User: I'm looking at a 64-residue minibinder against phosphopantetheine adenylyltransferase from Spironucleus salmonicida, an enzyme of coenzyme A synthesis. The sequence I have may be just one domain of it.
Target: MPTICAAGTFDRLHVGHHALLRKVAEVAQRGDRIIVGVMSQAYVQKKSLSKFIQPFEARCQNVQEFLDGLGPLTGDISVVELNDPVGPVLELEECQLVVSKETEDGAKVLNRLRRQKGLVEMVVHICGVVEENGRKVSSSEIRESETSTSM
Starting binder: QEFLEYFDDGLFFILVYLYRQYEKTGNEFYKEVLEEALNNYRKRHGIDFSFEDVFASLKEFLNQ

Backbone model:
Amino acid sequence: MPTICAAGTFDRLHVGHHALLRKVAEVAQRGDRIIVGVMSQAYVQKKSLSKFIQPFEARCQNVQEFLDGLGPLTGDISVVELNDPVGPVLELEECQLVVSKETEDGAKVLNRLRRQKGLVEMVVHICGVVEENGRKVSSSEIRESETSTSM
Amino acid sequence: QEFLEYFDDGLFFILVYLYRQYEKTGNEFYKEVLEEALNNYRKRHGIDFSFEDVFASLKEFLNQ
């Protein structure tokens, strides 16, 4: 049974993150293992624009609460800390990756790395552009809006 | 100076990984993959940046 993977910063969960996590649940089949990786505070803290990023514990809890809210899922879910977005993907023999349209570039790089290591390429599932109130919304647009909103 | 605005977080941290592996091992494969990813990104998004500026920023990020 493959492991179904998704990863991200998951800062201030929004409709784009919800669509990604719903896609994970849609892709997973009974008996699948699901790993949702949340980037560690240490890694995101070094990026200067990240001073408005929620603490890791809050981001992780929000992801877990959203997934729990989807009801009984068909897979066995682990929400894990990532200090390296690549390492876990290069260690799994069978992996399927869920990304958004905006983050699909990374998936191609990861499969290039897996091929170099002699691993089977991942099936990549792409969550489409998410619409909110009839308007398309991306994770980048939402973060910049929140960053420019002062306290 | 902040090229970080160009990349989503997922791609950014993968670029950091590639640069770190190249610095650590000297294996040109990692540099080639990094440059390919950057070239594809520029073409797909219509954004103009130099590889030199990106590499400098990745090096700075890793040295923090």
How does this design sit on the target?

Advisor: Mostly through its first helix. Binder Phe13 packs on target Met39, Tyr43 and Pro85, while Ile14 and Tyr17 cover a greasy patch that includes target Val86, Val109, Leu110 and Leu113. Charge frames this core: binder Asp9 pairs with target Lys47, Glu36 with Arg112, and Arg44 with Glu104 and Asp105. Near the far end of the binder, Phe61 rests on target Lys46 and Lys47. All of this is computed, not measured: the structures come from a prediction model, the effects from how that model scores the interface, and no experiment has confirmed either.

User: Take a first candidate with two substitutions, R20K and Q64E. Arg20 hydrogen-bonds target Tyr43, and Gln64 only grazes target Lys46. What's the pair likely to do to binding?

Advisor: Likely diminish it, so the starting design remains the running best. Lys20 keeps the positive charge but has no lasting contact with the target. Glu64 does settle against target Lys46, and binder Glu5 gains a hydrogen bond to target Ser48. The lost Tyr43 hydrogen bond is the likeliest cost, though the two substitutions can't be separated here.

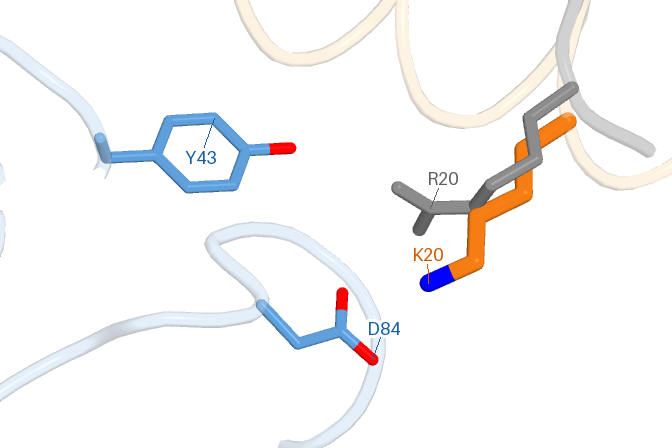
R20K close up, with the old side chain in gray, the new one in orange, and target Tyr43 and Asp84 in blue. Each close-up shows one of several predicted models, with close polar atoms joined by dashes; only those that persist from model to model count as bonds in the text.

User: Next, F12M with Y17W. Phe12 packs on target Lys47, and Tyr17 on target Val86, Leu90 and Leu113. Could you give me your best estimate of whether this strengthens, weakens or preserves binding to the target?

Advisor: Strengthens, by this estimate, and both substitutions carry forward into a new running best. Trp17 gives up Leu90 but keeps target Val86 and Leu113 and adds Asp84 and Pro85. Neighboring Phe13 also reaches target Leu82 and Asn83. Met12 makes only slight contact with target Tyr43. The larger aromatic surface at position 17 probably helps, but the pair was modelled together.

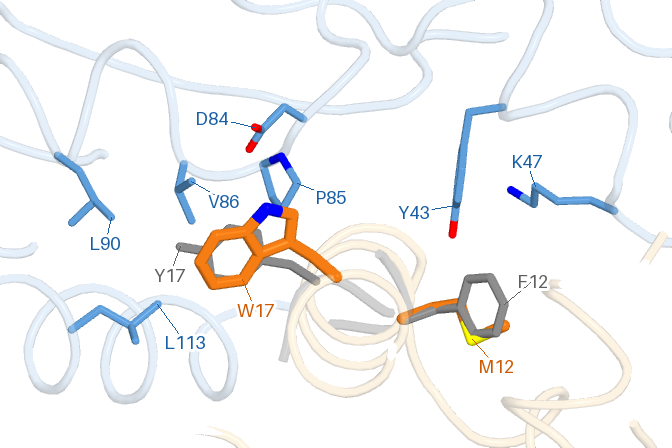
Y17W and F12M beside target Tyr43, Lys47, Asp84, Pro85, Val86, Leu90 and Leu113.

User: On that background, consider D8H and L62I. Asp8 packs on target Thr103 but lies close to Asp105, a like charge, and Leu62 makes a backbone hydrogen bond to target Lys46. Is the interaction with the target likely to be reinforced?

Advisor: No, likely undermined; the running best stands. His8 packs on target Glu102 and Thr103 and no longer sets acid against acid, which on its own looks favorable. However, Ile62 loses the backbone hydrogen bond, and Phe13 lets go of target Leu82, Asn83 and Asp84. Those losses may outweigh the gain, but which substitution causes them is unclear.

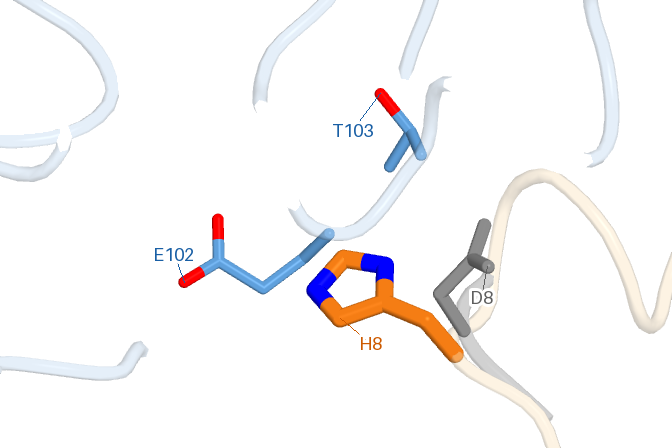
D8H beside target Glu102 and Thr103.

User: What about M12I and W17I together? Met12 has only a light touch on target Tyr43, while Trp17 packs on target Asp84, Pro85, Val86 and Leu113. Is this an upgrade?

Advisor: No, a large predicted downgrade, and it is not kept. The model can't place this candidate on the target with any confidence, so there are no new contacts to read. Isoleucine is much smaller than tryptophan and has no aromatic ring, so lost coverage at position 17 is a reasonable suspect.

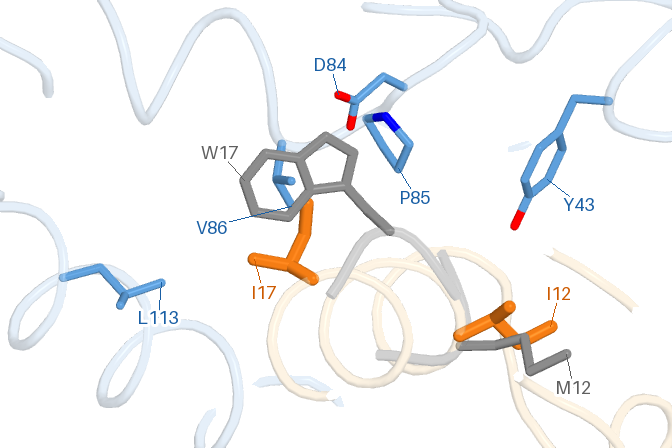
W17I and M12I beside target Tyr43, Asp84, Pro85, Val86 and Leu113.

User: Now I14F and E36Q. Ile14 packs on target Pro85, Gly106, Val109 and Leu110, and Glu36 forms a salt bridge with target Arg112. Determine whether binding rises.

Advisor: No, it is predicted to fall, and by a wide margin, so the running best is unchanged. Again the model finds no placement it trusts. Phenylalanine may be too bulky for the space Ile14 fills, and glutamine has no charge to pair with Arg112. Either could be responsible.

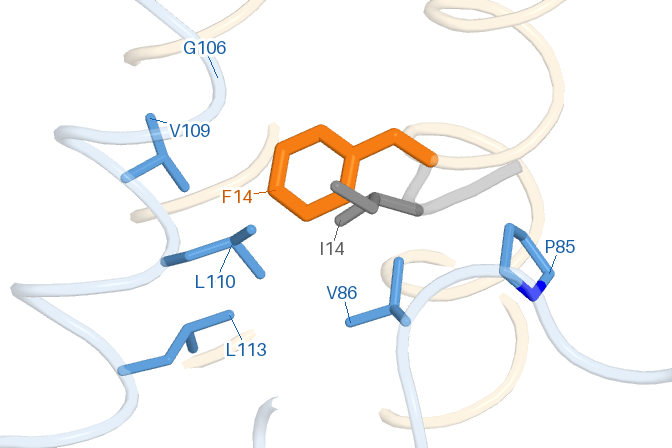
I14F beside target Pro85, Val86, Gly106, Val109, Leu110 and Leu113.

User: Then F13G with F61E. Phe13 packs on target Met39, Tyr43, Leu82, Asn83, Asp84 and Pro85 and makes a backbone hydrogen bond to Tyr43. Phe61 packs on target Tyr43, Lys46 and Lys47. How does this variant stack up against the running best on binding?

Advisor: Behind it, by prediction, so neither substitution is kept. Gly13 retains only a trace of contact with target Tyr43 and Pro85, and Glu61 merely brushes Lys46 and Lys47 despite its opposite charge. Binder Trp17 and Leu18 pick up some packing nearby, but two aromatic side chains are gone, which probably costs more.

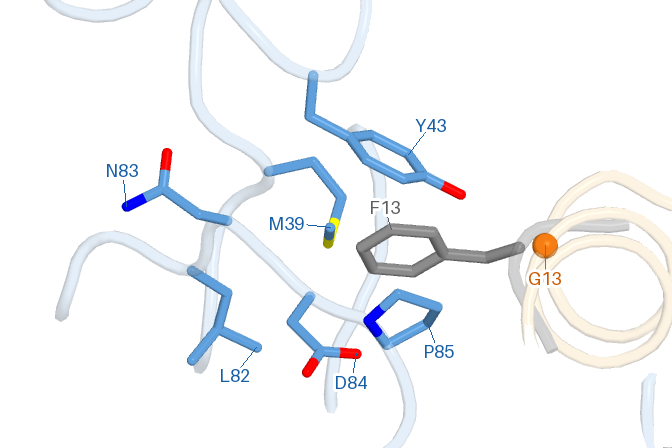
F13G beside target Met39, Tyr43, Leu82, Asn83, Asp84 and Pro85.

User: A gentler version, perhaps: L11I and F13H. Leu11 packs on target Asp105, and Phe13 has the broad contacts you've just seen removed. What's this likely to do to binding?

Advisor: Likely diminish it, leaving the running best in place. Ile11 still packs on Asp105, so suspicion falls on position 13. His13 hydrogen-bonds target Tyr43 and packs on Tyr43 and Pro85, but loses Met39, Leu82, Asn83 and Asp84. One polar contact seems a poor trade for that much surface.

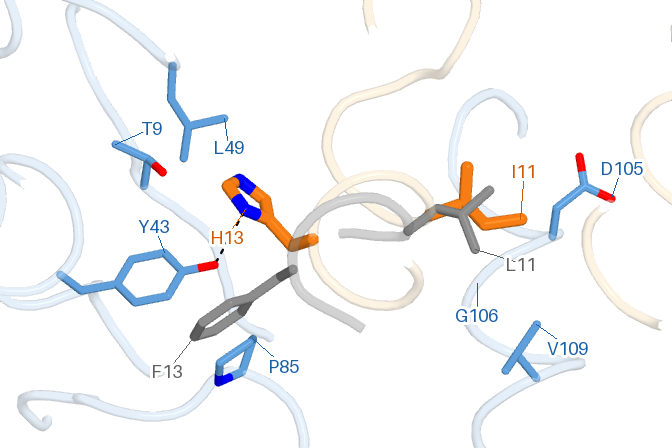
F13H and L11I beside target Thr9, Tyr43, Leu49, Pro85, Asp105, Gly106 and Val109.

User: Could you give me your best estimate of whether L11R plus F61L strengthens, weakens or preserves binding to the target? Leu11 lies on target Asp105, and Phe61 on target Tyr43, Lys46 and Lys47.

Advisor: Weakens it greatly, by this estimate, so the candidate is dropped. The whole binder shifts on the target. Arg11 makes only faint contact with target Glu102, Leu61 loses Tyr43 and hardly meets the two lysines, and binder Asp9 loses its hydrogen bond to target Thr9. Leucine's lack of an aromatic ring may matter at 61, but Arg11 could equally be to blame.

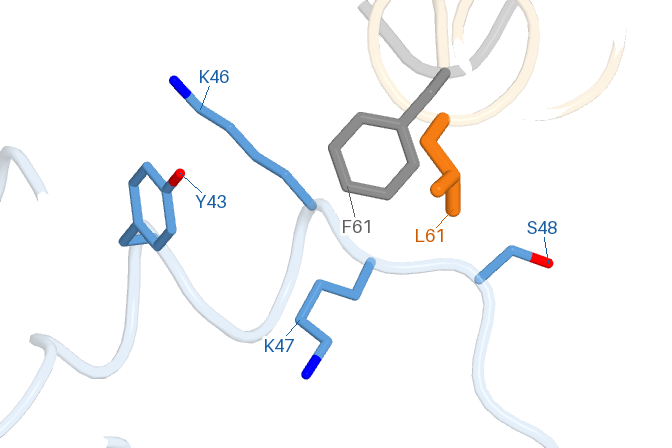
F61L beside target Tyr43, Lys46, Lys47 and Ser48.

User: Next are L18F and A37R. Leu18 sits lightly against target Val109 and Leu113, and Ala37 lightly against Val109. Is the interaction with the target likely to be reinforced?

Advisor: No, likely undermined, and severely; the running best holds. The model offers no trustworthy placement, so the contacts can't explain the result. Both new side chains are much larger than the old ones, and crowding beside Val109 is one possibility.

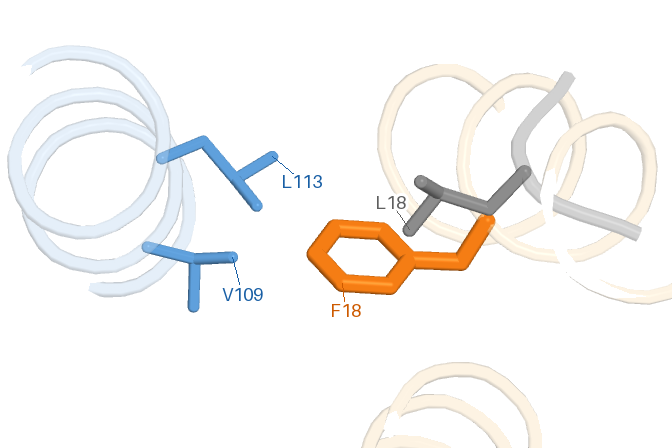
L18F beside target Val109 and Leu113.

User: And Y41D with F61K? Tyr41 is just within reach of target Asp105, and Phe61 packs on target Tyr43, Lys46 and Lys47. Is this an upgrade?

Advisor: No, a steep downgrade in the model, and nothing is carried forward. The binder shifts again. Asp41 now sits near Asp105, acid beside acid, while Lys61 keeps only a weak touch on Lys46, in a part of the target that is already positive. Like charges in both places are a plausible cause.

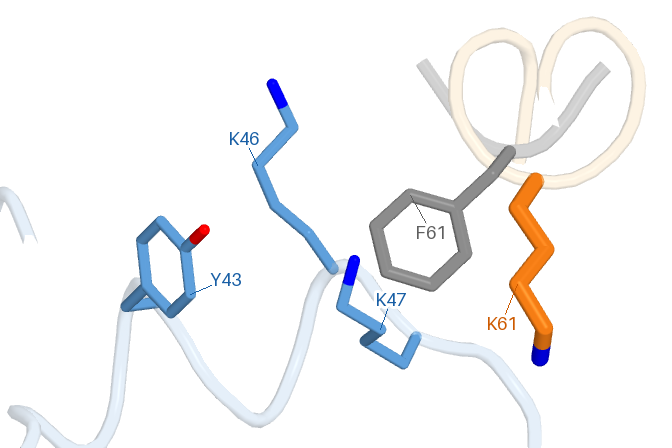
F61K beside target Tyr43, Lys46 and Lys47.

User: Consider F3A and G10M. Phe3 has no lasting contact with the target, and Gly10 just meets target Met39. Determine whether binding rises.

Advisor: Yes, it is predicted to rise, and both substitutions join the running best. Ala3 still makes no steady contact. Met10 packs on target Ala7 and Thr103, and binder Val16 now packs on Tyr43. The added nonpolar surface at position 10 is the likelier source of the gain, though F3A was not modelled apart from it.

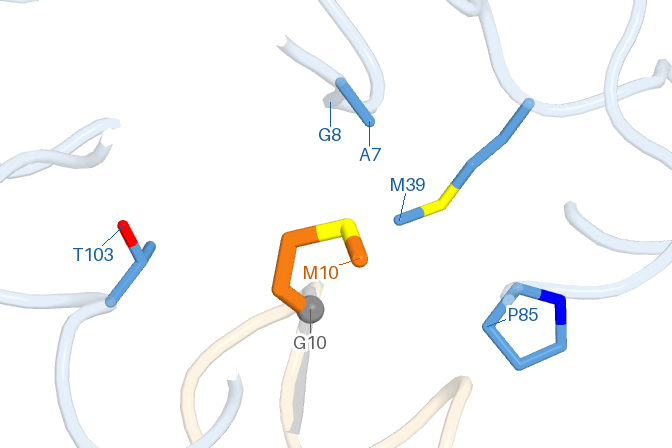
G10M beside target Ala7, Gly8, Met39, Pro85 and Thr103.

User: On the updated design, take F7N and E36D. Phe7 has no steady target contact, and Glu36 holds its salt bridge with target Arg112. How does this variant stack up against the running best on binding?

Advisor: Far behind it, by prediction, so the running best stays. Asp36 keeps the salt bridge, yet the binder shifts on the target. Asn7 lightly touches target His14, His17 and Thr103, and Phe13 loses its backbone hydrogen bond to Tyr43. Since Phe7 wasn't touching the target, it may instead support the binder's own fold, where a polar asparagine would suit poorly.

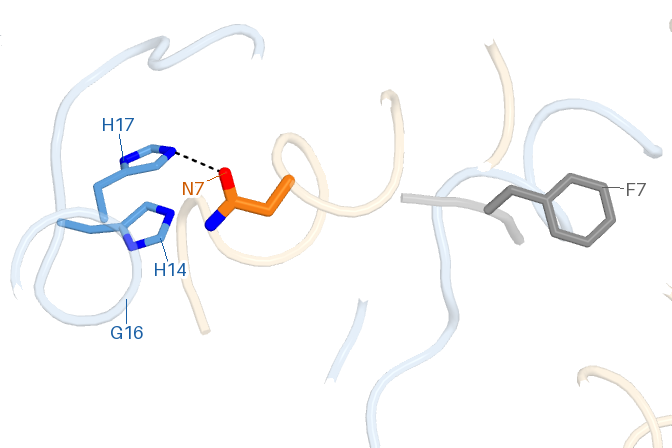
F7N beside target His14, Gly16 and His17, with the old binder laid onto the new pose.

User: Suppose F7N comes with Y6Q instead. Tyr6, like Phe7, makes no lasting contact with the target. What's the pair likely to do to binding?

Advisor: Likely diminish it, and by a lot; it is not adopted. Gln6 and Asn7 only skim target Arg143 and Glu102, respectively. Meanwhile binder Asp9 loses its salt bridge with target Lys47, and Val16 its packing on Tyr43. F7N is now in two candidates with large predicted losses, which fits a structural role for Phe7, though Y6Q could contribute here.

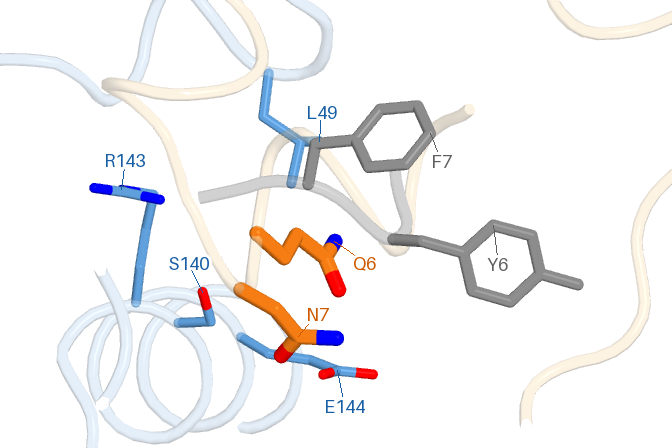
Y6Q and F7N beside target Leu49, Ser140, Arg143 and Glu144, with the old binder laid onto the new pose.

User: Then F7N with R44K. Arg44 packs on and forms salt bridges with target Glu104 and Asp105, although target Lys101 and Lys108 are close by. Could you give me your best estimate of whether this strengthens, weakens or preserves binding to the target?

Advisor: Weakens it greatly, by this estimate, so the running best is unchanged. Lys44 keeps both salt bridges, and its side chain hydrogen-bonds the backbone of Lys101, but the binder shifts once more. Asn7 just reaches target His14 and His17. With the charge pairing at 44 intact, F7N is again the stronger suspect.

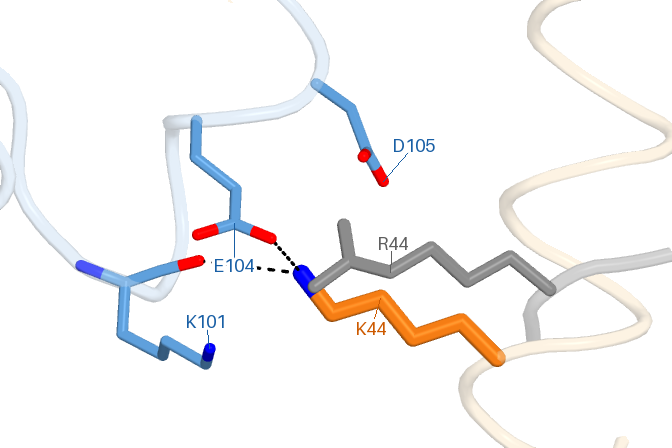
R44K beside target Lys101, Glu104 and Asp105.

User: What if Phe7 is left alone, with Y6Q and L18V instead? Leu18 packs on target Leu113. Is the interaction with the target likely to be reinforced?

Advisor: No, likely left as is, so the running best is kept. Gln6 still makes no steady contact. Val18 only brushes target Val109 and Leu113, but binder Leu11 regains packing on Asp105 and Trp17 reaches Leu90. Valine is a little smaller and still nonpolar, which probably explains why so little changes.

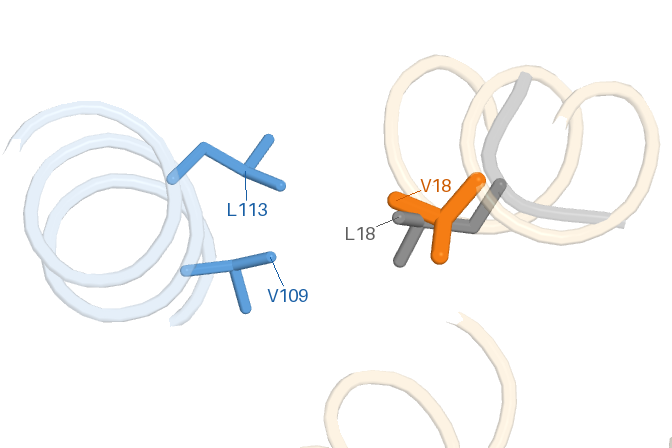
L18V beside target Val109 and Leu113.

User: Y6Q again, now with H45F. His45 hydrogen-bonds target Asp105. Is this an upgrade?

Advisor: No, more of a sidegrade in the model, and the running best doesn't change. Phe45 can't replace that hydrogen bond and hardly touches Asp105. Elsewhere, side chains of binder Arg44 and Gln64 gain hydrogen bonds to the backbones of target Lys101 and Lys46, which may offset the loss.

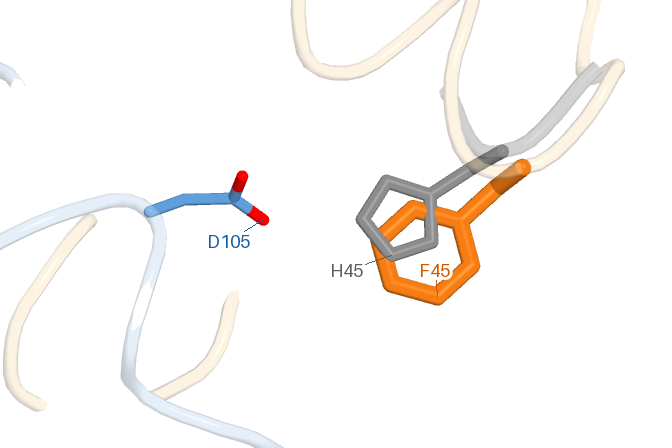
H45F beside target Asp105.

User: And Y6Q with E36D, where Glu36 pairs with target Arg112? Determine whether binding rises.

Advisor: No, it is predicted to stay flat, and the running best remains. Asp36 is shorter but keeps the salt bridge, so the negative charge seems to be what counts. This also makes E36D an unlikely culprit in its earlier pairing with F7N.

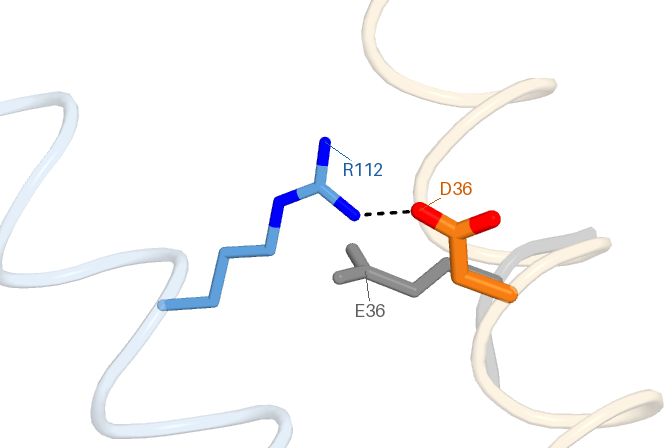
E36D beside target Arg112.

User: Now F13M and L18E. Phe13 has its broad packing and its backbone hydrogen bond to target Tyr43, and Leu18 packs on target Leu113. How does this variant stack up against the running best on binding?

Advisor: Behind it, by prediction, so neither is kept. Met13 still packs on target Met39, Tyr43, Asn83 and Pro85, but loses Leu82, Asp84 and the backbone hydrogen bond. Glu18 only grazes Val109 and Leu113, where a charge has little to gain from nonpolar neighbors. Either change could contribute.

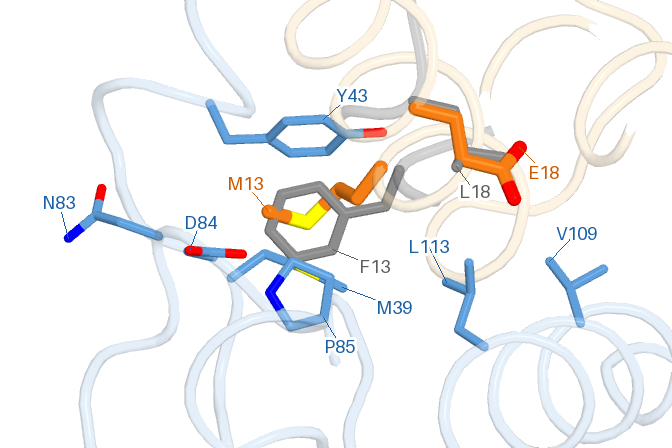
F13M and L18E beside target Met39, Tyr43, Asn83, Asp84, Pro85, Val109 and Leu113.

User: Which design is the overall best, then?

Advisor: The one carrying F3A, G10M, F12M and Y17W. It is predicted to bind far better than the starting design, and the model is confident of its interface.
Final binder: QEALEYFDDMLMFILVWLYRQYEKTGNEFYKEVLEEALNNYRKRHGIDFSFEDVFASLKEFLNQ

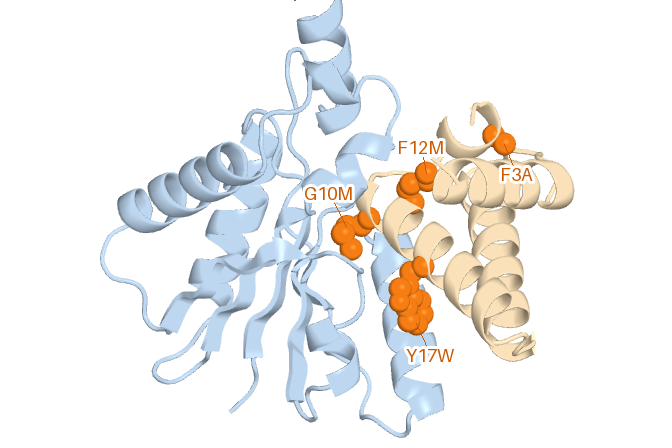
The whole final complex, with the target in pale blue, the binder in pale orange, and the side chains that differ from the start as orange spheres.

User: So what does this target want from a binder?

Advisor: The predictions favor a first helix rich in large nonpolar side chains. Position 13 is best as Phe: Gly, His and Met all came out worse, each alongside another substitution. Trp is the best residue seen at 17, and Ile there was in a candidate that lost its placement. Ile14 fills the patch around target Val109 and Leu110, and the one candidate with Phe there failed badly. Met10 adds useful packing on target Ala7 and Thr103. At 18, Leu or Val serves, while Phe and Glu appeared only in losing pairs.

Around that core, match the charges. An acid at 36, Glu or Asp, suits target Arg112. A positive residue at 44 suits target Glu104 and Asp105; Arg is the safer choice, since Lys was modelled only alongside F7N. Keep Phe61 over target Tyr43, Lys46 and Lys47, because Glu, Leu and Lys all sat in weaker candidates. Arg20 also looks worth keeping for its hydrogen bond to target Tyr43.

Avoid small or polar replacements at 13 and 17, and avoid adding an acid near target Asp105. Don't treat a residue as free just because it misses the target: all three candidates with F7N fell sharply, whereas Tyr6 could become Gln at no clear cost. His45 also looks replaceable, despite its hydrogen bond. Most substitutions were modelled in pairs, so these are leanings to test, not settled rules.